Scientist: An isoleucine in a strand of our target, a GGDEF domain-containing protein from unclassified Elioraea, offers its backbone to a nanobody loop.

The target sequence is: MERDPVTGLCTRRTLQRRLERRLDALGAEGVPGALILCDLEMFGAIVERYGTAAGEAALRLAAEAIRSAVRAIDTVARIEGGRFAVLLGRIPADQALAIAARISTAVRSRRLKWQDASVPIAVSVGIASYASGEEAAALLARHSGDTAVPG

The starting nanobody is: DVQLVESGGGLVQAGGSLRVSCAASGRTSSIKLMGWFRQAPGKEREFVAAIILRGGSTYYADSVKGRFTISRDSAKNTVYLQMNSLKPEDTAVYYCAAGRIYSIGPDDMGNVMDYWGQGTQVTVSS

Predicted starting complex, target first:
Amino acid sequence: MERDPVTGLCTRRTLQRRLERRLDALGAEGVPGALILCDLEMFGAIVERYGTAAGEAALRLAAEAIRSAVRAIDTVARIEGGRFAVLLGRIPADQALAIAARISTAVRSRRLKWQDASVPIAVSVGIASYASGEEAAALLARHSGDTAVPG
Amino acid sequence: DVQLVESGGGLVQAGGSLRVSCAASGRTSSIKLMGWFRQAPGKEREFVAAIILRGGSTYYADSVKGRFTISRDSAKNTVYLQMNSLKPEDTAVYYCAAGRIYSIGPDDMGNVMDYWGQGTQVTVSS
């Protein structure tokens, strides 16, 4: 399994492969899953103001917070830049929403301590319930097309 | 916290057009998704349209596709619903809603909404 060298999370490739397997199984089983997308807010501004090492520390802190908010069977990956994804196992929609809300809270409860600064961090969280084999690549491609370091 | 105020409802003849708007105030930086639902008398509230504020992606119920357009003015934290080719079946109270977590598909739109407006009446006469 490929790991992201900064955060130790799964990579985009690993998450996409697992999502593809889930979509294939949906055709046989019919129980939907959920994909959660997390964008670290102000990631570009942190890098610009405090440097790349601070940005990497923010990514690690966000990764820790996201992992703490999900189950061991869930896949957490860094997609690119400040973007993360969580592939949930089979789960009712209300429970998936609760996990997404818990992720947001967990990240917001953390502060990046960098030199003498205490920098708040947060993620914007989106959820997709998916049905019958629509596009894993399309869900993730929206993510990759928009991941330039934001101002 | 967050307040949503709808305006622009009214009486319009079938085939006509109407534009409703929703202004968000308060702690609006937390809002990631805004949209419209409607409820006709004796029916359950149903999804109409939504816009994800980052990136501007839009979603529509099948019953309104091609006739309704959702848009926003980011400078004013306001979303609009332009309703064209109106039918008597569109008669309802239209509610603005907003969520701190966005949905990528229409099936989850109601579940992600944290805030709701008071509604504005739209009546389409035959």

How do they meet?

Colleague: Numbering each chain sequentially, without an antibody scheme, that isoleucine is Ile127. In the binder's CDR3 loop, Tyr102 and Ile104 hydrogen-bond to it, backbone to backbone, while Ile101 lies against a neighbouring helix. Binder Lys32 forms a salt bridge with target Glu41. All structures and binding effects here are computed predictions, not measurements.

Scientist: Is the design with threonine in place of Gly105 an improvement over the starting binder?

Colleague: Yes, a large predicted improvement, and it carries forward. Glycine has no steady contact, and threonine only grazes target Ala128, Ser129 and Arg142. Neighbouring contacts shift too, so threonine may help by restricting a flexible loop.

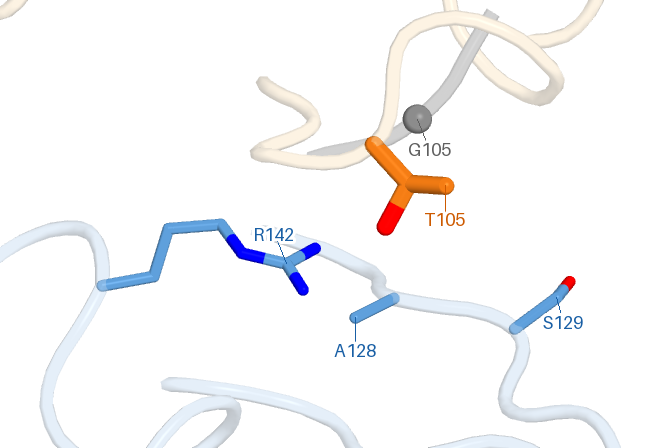
Threonine (orange) in place of Gly105 (gray), with target Ala128, Ser129 and Arg142 (blue). The close-ups each come from a single predicted structure, whose polar contacts are dashed; a bond that most other predictions lack is treated as absent in the text.

Scientist: Does tyrosine in place of both Lys32 and Asp108 compromise binding relative to the best design so far?

Colleague: Yes, it compromises predicted binding. Position 32 trades its salt bridge for hydrogen bonds to target Glu41 and Arg108. Binder position 108 trades hydrogen bonds to target Ser129 for broad contact around Ala93, Leu97 and Ile127. Either replacement could be responsible.

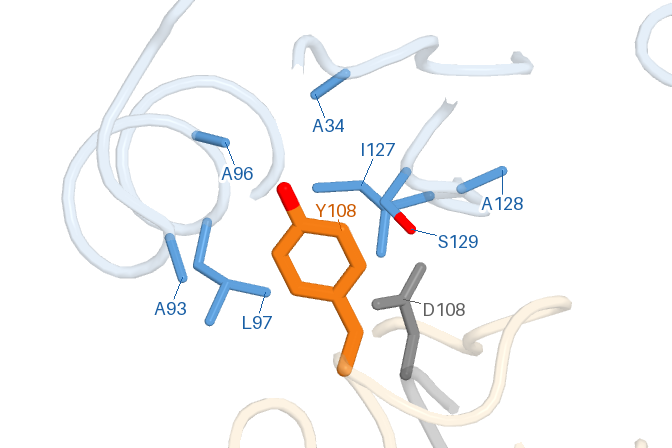
Tyrosine in place of Asp108, with target Ala93, Leu97, Ile127 and Ser129.

Scientist: Is binding enhanced by leucine in place of Ile104?

Colleague: No, it is predicted to diminish. Leucine still meets target Leu37 and Ala128, and adds His143, but its backbone bonds to Ile127 instead of Arg142. Binder Tyr102 and Ser103 lose contacts, suggesting that the different branching unsettles the loop.

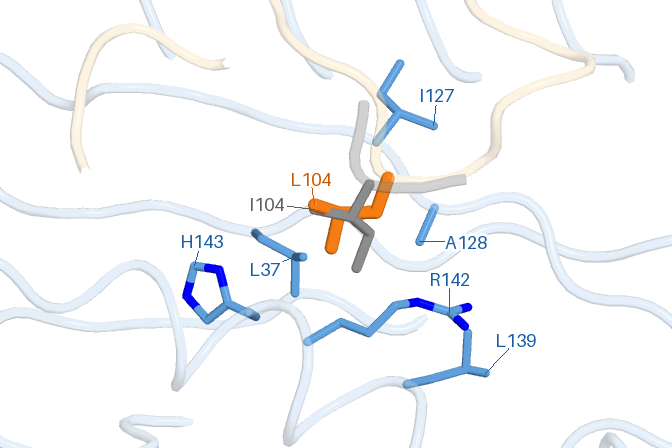
Leucine in place of Ile104, with target Leu37, Ala128, Arg142 and His143.

Scientist: Does tyrosine in place of Lys32, alone, cost us anything?

Colleague: Yes, modelled binding drops. Tyrosine hydrogen-bonds to target Glu41 and Arg108 and leans on Ser124, but a neutral ring apparently cannot make up for lysine's positive charge beside the glutamate.

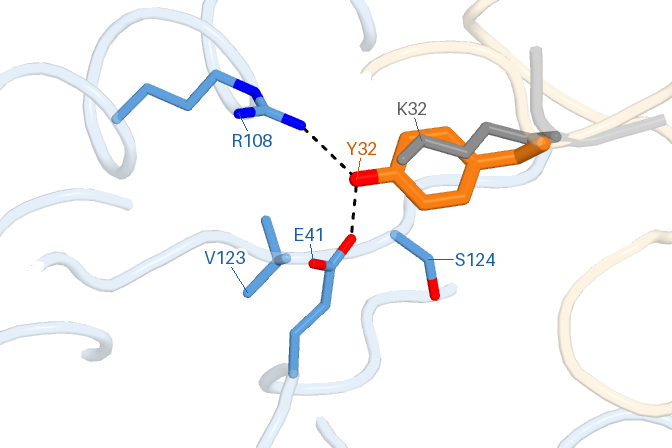
Tyrosine in place of Lys32, with target Glu41, Arg108 and Ser124.

Scientist: Is it an improvement to put asparagine in place of both Ser57 and Ser103, with arginine in place of Tyr59?

Colleague: No, it's a large predicted step backward, with no reliable placement on the target. Beforehand, binder Ser57 and Tyr59 lie by target Asp146, and binder Ser103 hydrogen-bonds to the backbone of target Ile127. The effects cannot be separated.

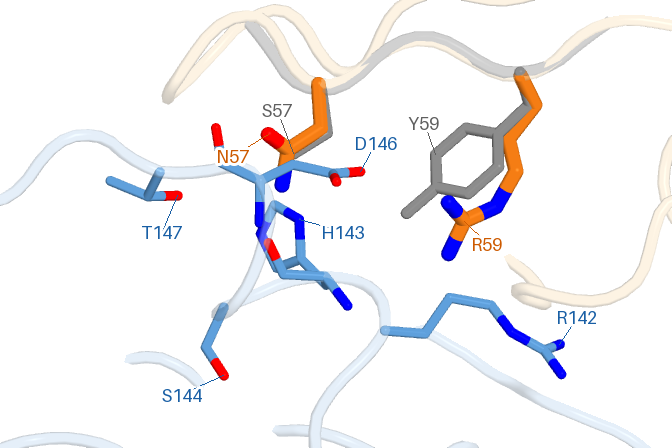
Asparagine in place of Ser57 and arginine in place of Tyr59, overlaid on the earlier pose, with target Arg142 and Asp146.

Scientist: Do isoleucine in place of Ser30, alanine in place of Asp107 and leucine in place of Asn111 compromise binding?

Colleague: No, the prediction improves, and all three carry forward. Asparagine only skims target Ala93 and Leu97, whereas leucine settles against them and Asp94. Binder positions 30 and 107 have no steady contact before or after. Covering that largely nonpolar helix surface is a plausible explanation, though leucine's contribution isn't isolated.

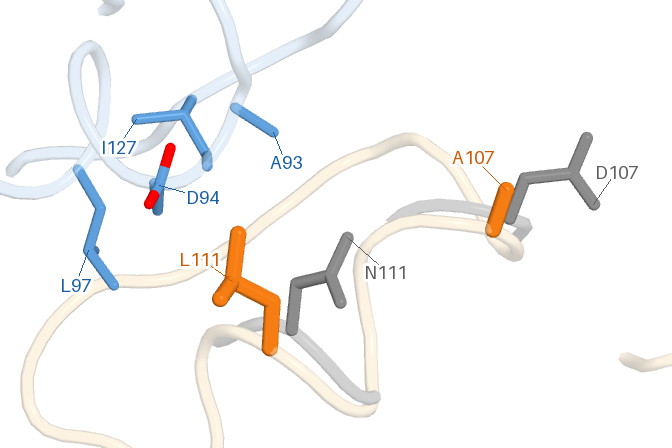
Leucine in place of Asn111 and alanine in place of Asp107, with target Ala93, Asp94 and Leu97.

Scientist: Is binding now enhanced by tyrosine in place of Asp108 alone?

Colleague: No, predicted binding is essentially unaltered, so aspartate stays. Hydrogen bonds to target Ser129 give way to contact with Ala93, Ile127 and Ser129, seemingly an even trade.

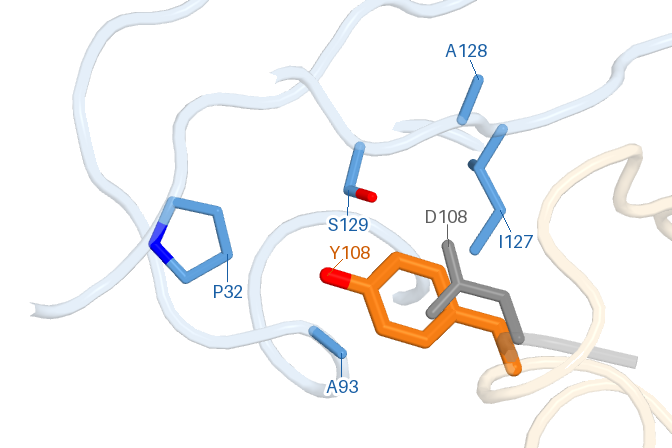
Tyrosine in place of Asp108, with target Ala93, Ile127 and Ser129.

Scientist: Does leucine in place of Ser103 cost us anything?

Colleague: Yes, a great deal of predicted binding, and the pose becomes uncertain. Serine hydrogen-bonds to the backbone of target Ile127. Leucine's side chain cannot, and may be too bulky so near the strand.

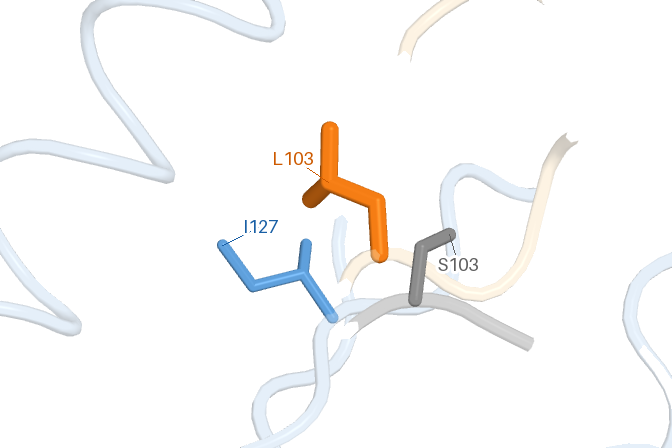
Leucine in place of Ser103, with target Ile127.

Scientist: Is phenylalanine in place of both Tyr59 and Leu111, with methionine in place of Tyr102, an improvement?

Colleague: No, it's a major predicted setback, without a dependable pose. In the best design so far, Tyr102 lies along target Val125 and Gly126 and hydrogen-bonds to Asp39. Binder Tyr59 bonds to the backbone of target Arg142, and binder Leu111 covers the helix. Disturbing any of these could matter.

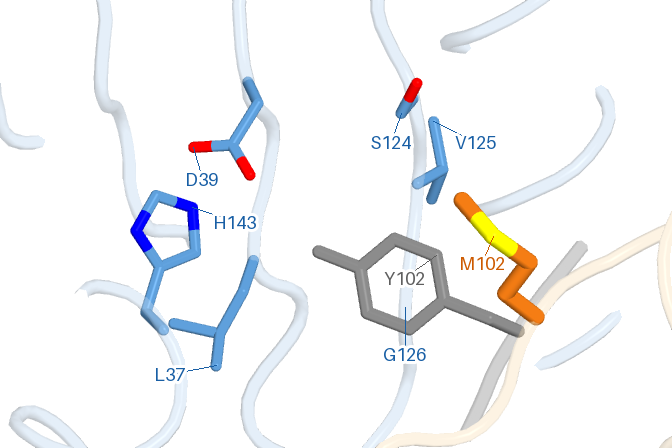
Methionine in place of Tyr102, with target Asp39, Val125 and Gly126.

Scientist: Do asparagine in place of Arg54 and lysine in place of Ile101 compromise binding?

Colleague: Yes, severely in the prediction, which settles on no clear arrangement. The arginine ordinarily touches target Asp39, and the isoleucine nestles among target Leu97, Ala100 and Ala101. Burying a charge there is probably costly, though both replacements may contribute.

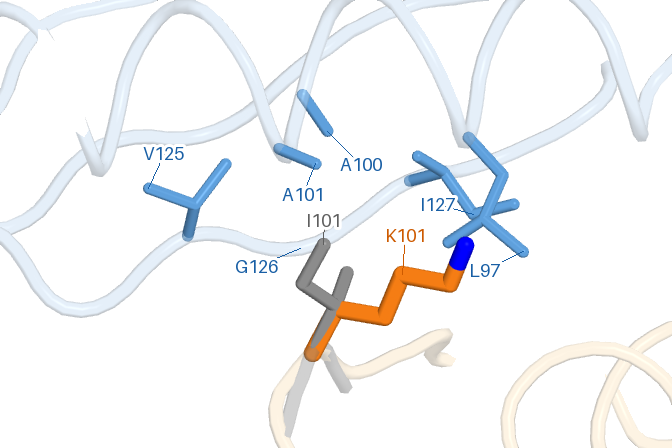
Lysine in place of Ile101, overlaid on the earlier pose, with target Leu97, Ala100 and Ala101.

Scientist: Is binding enhanced by isoleucine in place of Arg54, glutamine in place of Ile101 and tyrosine in place of Thr105?

Colleague: No, expected binding is greatly diminished, and no trustworthy pose emerges. Glutamine may suit the nonpolar patch poorly, but the design also removes the arginine beside target Asp39 and adds bulk near target Ser129.

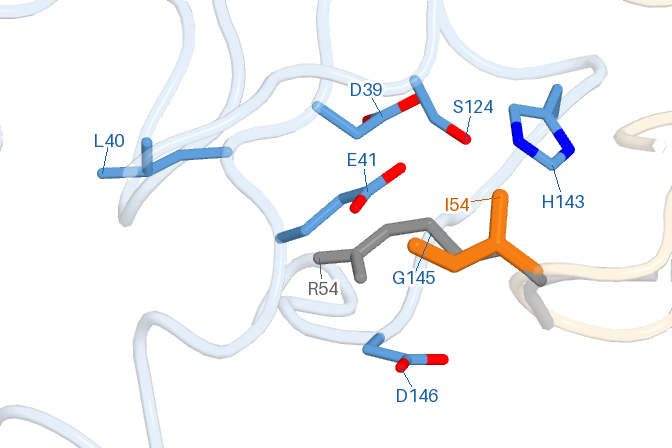
Isoleucine in place of Arg54, overlaid on the earlier pose, with target Asp39 and Glu41.

Scientist: Do threonine in place of Ser57 and leucine in place of Asp108 cost us anything?

Colleague: No, they gain predicted binding, and both carry forward. Position 57 loses its hydrogen bond to target His143, while position 108 exchanges its bonds to target Ser129 for contact with Ala93 and Ile127. Leucine plausibly suits those nonpolar side chains, but the gain belongs to the pair.

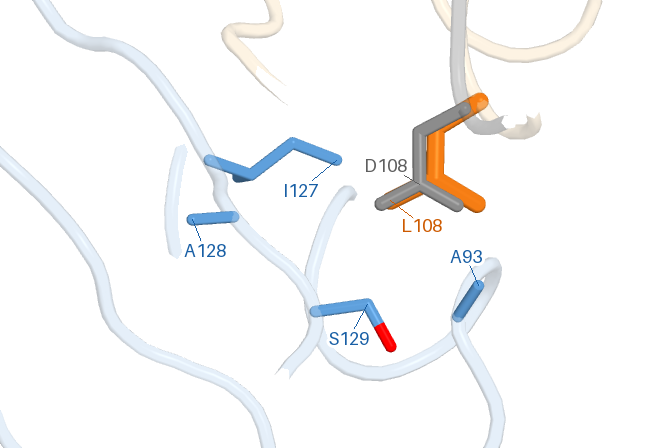
Leucine in place of Asp108, with target Ala93, Ile127 and Ser129.

Scientist: Is the design with threonine in place of Ile101, leucine in place of Tyr102 and glycine in place of Ser103 an improvement?

Colleague: No, it's a long step backward in the prediction, and its placement is unresolved. This stretch normally follows target Val125 to Ile127. Smaller side chains and a more flexible backbone may undermine that pairing.

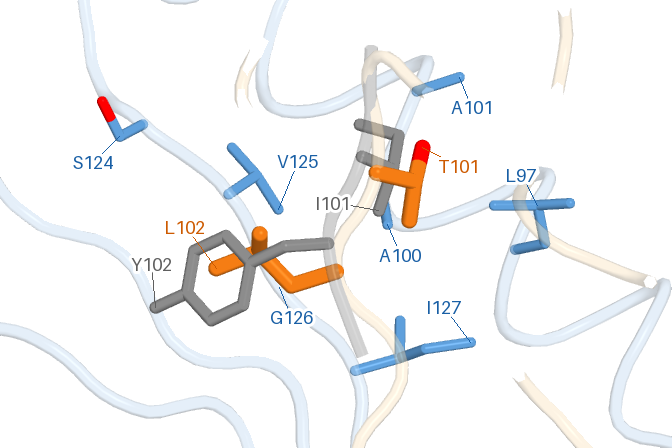
Leucine in place of Tyr102 and threonine in place of Ile101, overlaid on the earlier pose, with target Leu97, Val125 and Ile127.

Scientist: Do leucine in place of Ile104, aspartate in place of Thr105 and glutamate in place of Leu111 compromise binding?

Colleague: Yes, predicted binding falls sharply. Position 104 loses target Leu37, and position 105 still hydrogen-bonds to target Ser129 but no longer rests against it. Glutamate only brushes the helix that leucine covers, perhaps repelled by target Asp94. Their shares of the loss are unknown.

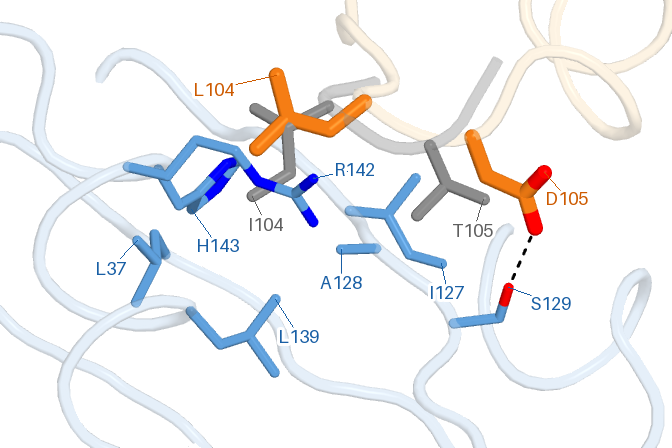
Leucine in place of Ile104 and aspartate in place of Thr105, with target Leu37, Ala128 and Ser129.

Scientist: Is binding enhanced by serine in place of Arg54 and tyrosine in place of Leu108?

Colleague: No, modelled binding is diminished. Serine loses the contact with target Asp39. Tyrosine reaches more of the target than leucine, including Ala96 and Leu97, but binder Ile101, Ile104 and Leu111 each give up nonpolar contact. The ring may crowd its neighbours, or the missing arginine may matter.

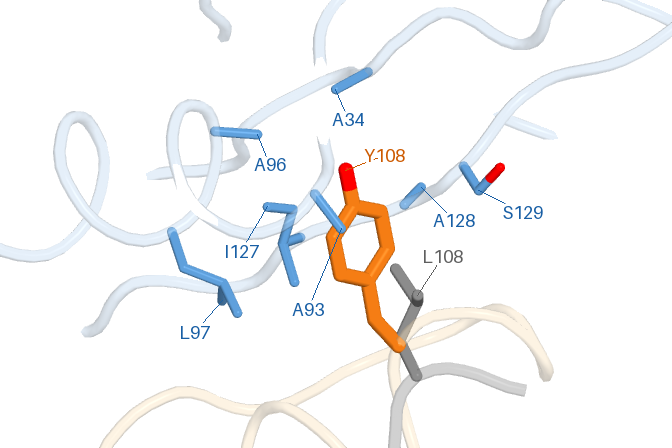
Tyrosine in place of Leu108, with target Ala93, Ala96, Leu97 and Ile127.

Scientist: Does alanine in place of Tyr102 cost us anything?

Colleague: Yes, the predicted loss is large, leaving no convincing pose. Tyrosine lies over target Val125 and Gly126 while its backbone pairs with Val125 and Ile127. Alanine has the same backbone groups, so the side chain probably helps hold them in place.

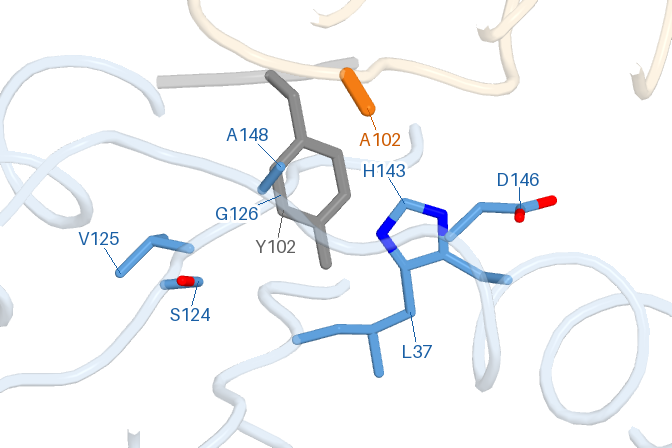
Alanine in place of Tyr102, with target Leu37, Val125 and Gly126.

Scientist: Is leucine in place of Tyr102 an improvement over the best design so far?

Colleague: No, it's another large predicted step backward, again with uncertain placement. Hydrophobic bulk seems insufficient. A flat ring may fit best over target Gly126, which has no side chain, although tyrosine's hydroxyl could also matter.

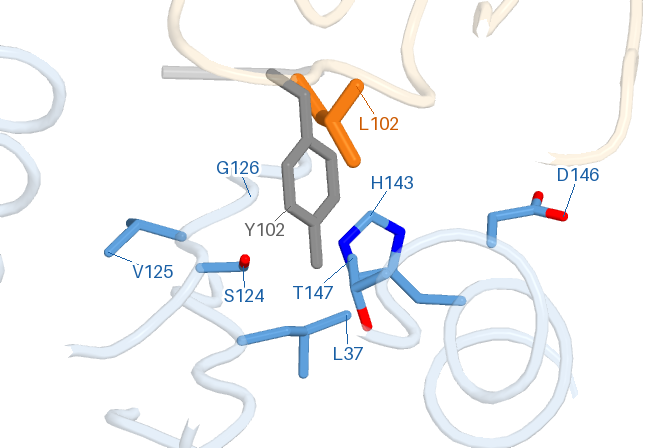
Leucine in place of Tyr102, with target Leu37, Val125 and Gly126.

Scientist: Does methionine in place of Leu111 compromise binding?

Colleague: Yes, it is predicted to. Both residues meet target Ala93, Asp94 and Leu97, so the contacts don't explain the difference. The more flexible methionine may be costlier to hold still.

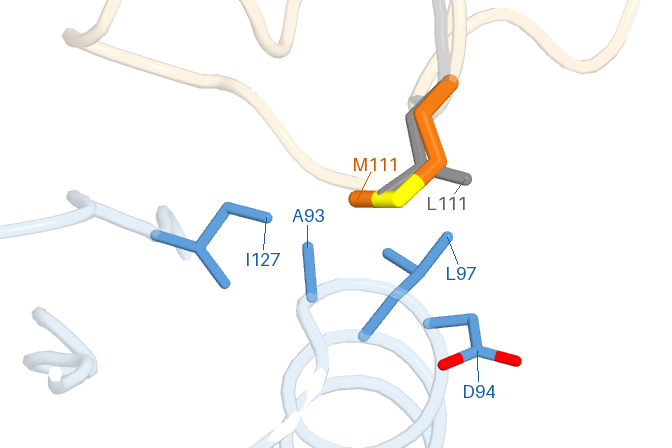
Methionine in place of Leu111, with target Ala93, Asp94 and Leu97.

Scientist: Which design is best overall?

Colleague: The one carrying Ile30, Thr57, Thr105, Ala107, Leu108 and Leu111. It has a confidently modelled interface and is predicted to bind far better than the start.

Its sequence is: DVQLVESGGGLVQAGGSLRVSCAASGRTSIIKLMGWFRQAPGKEREFVAAIILRGGTTYYADSVKGRFTISRDSAKNTVYLQMNSLKPEDTAVYYCAAGRIYSITPALMGLVMDYWGQGTQVTVSS

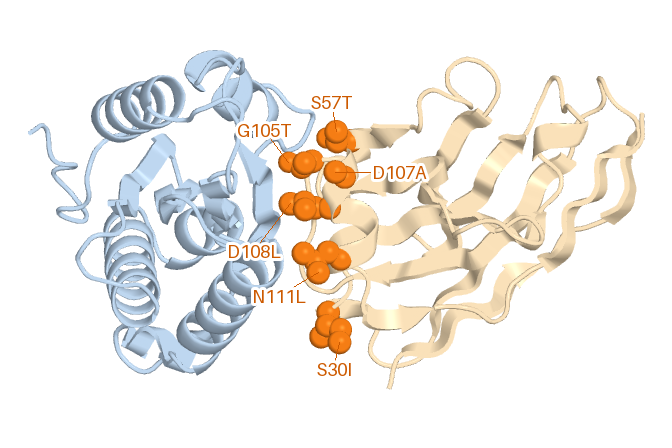
The final complex, with the target pale blue, the binder pale orange and side chains that differ from the start as orange spheres.

Scientist: So what does this target want from a binder?

Colleague: The predictions favor a CDR3 that pairs its backbone with target Val125 and Ile127 and covers the nonpolar surface on either side. On the binder, that means hydrophobic Ile101 against the helix, aromatic Tyr102 over the strand, a small serine at 103, and the beta-branched Ile104 and Thr105. Leucines at 108 and 111 extend the cover around target Ala93, though each arrives alongside other replacements. At the acidic edge, the predictions favor positive Lys32 facing target Glu41 and, less certainly, Arg54 beside target Asp39.

They disfavor alanine or leucine at binder position 102, leucine at 103 or 104, methionine at 111 and tyrosine at 32. Polar or charged residues at 101 and glutamate at 111 also look best avoided, although that evidence comes only from combined replacements.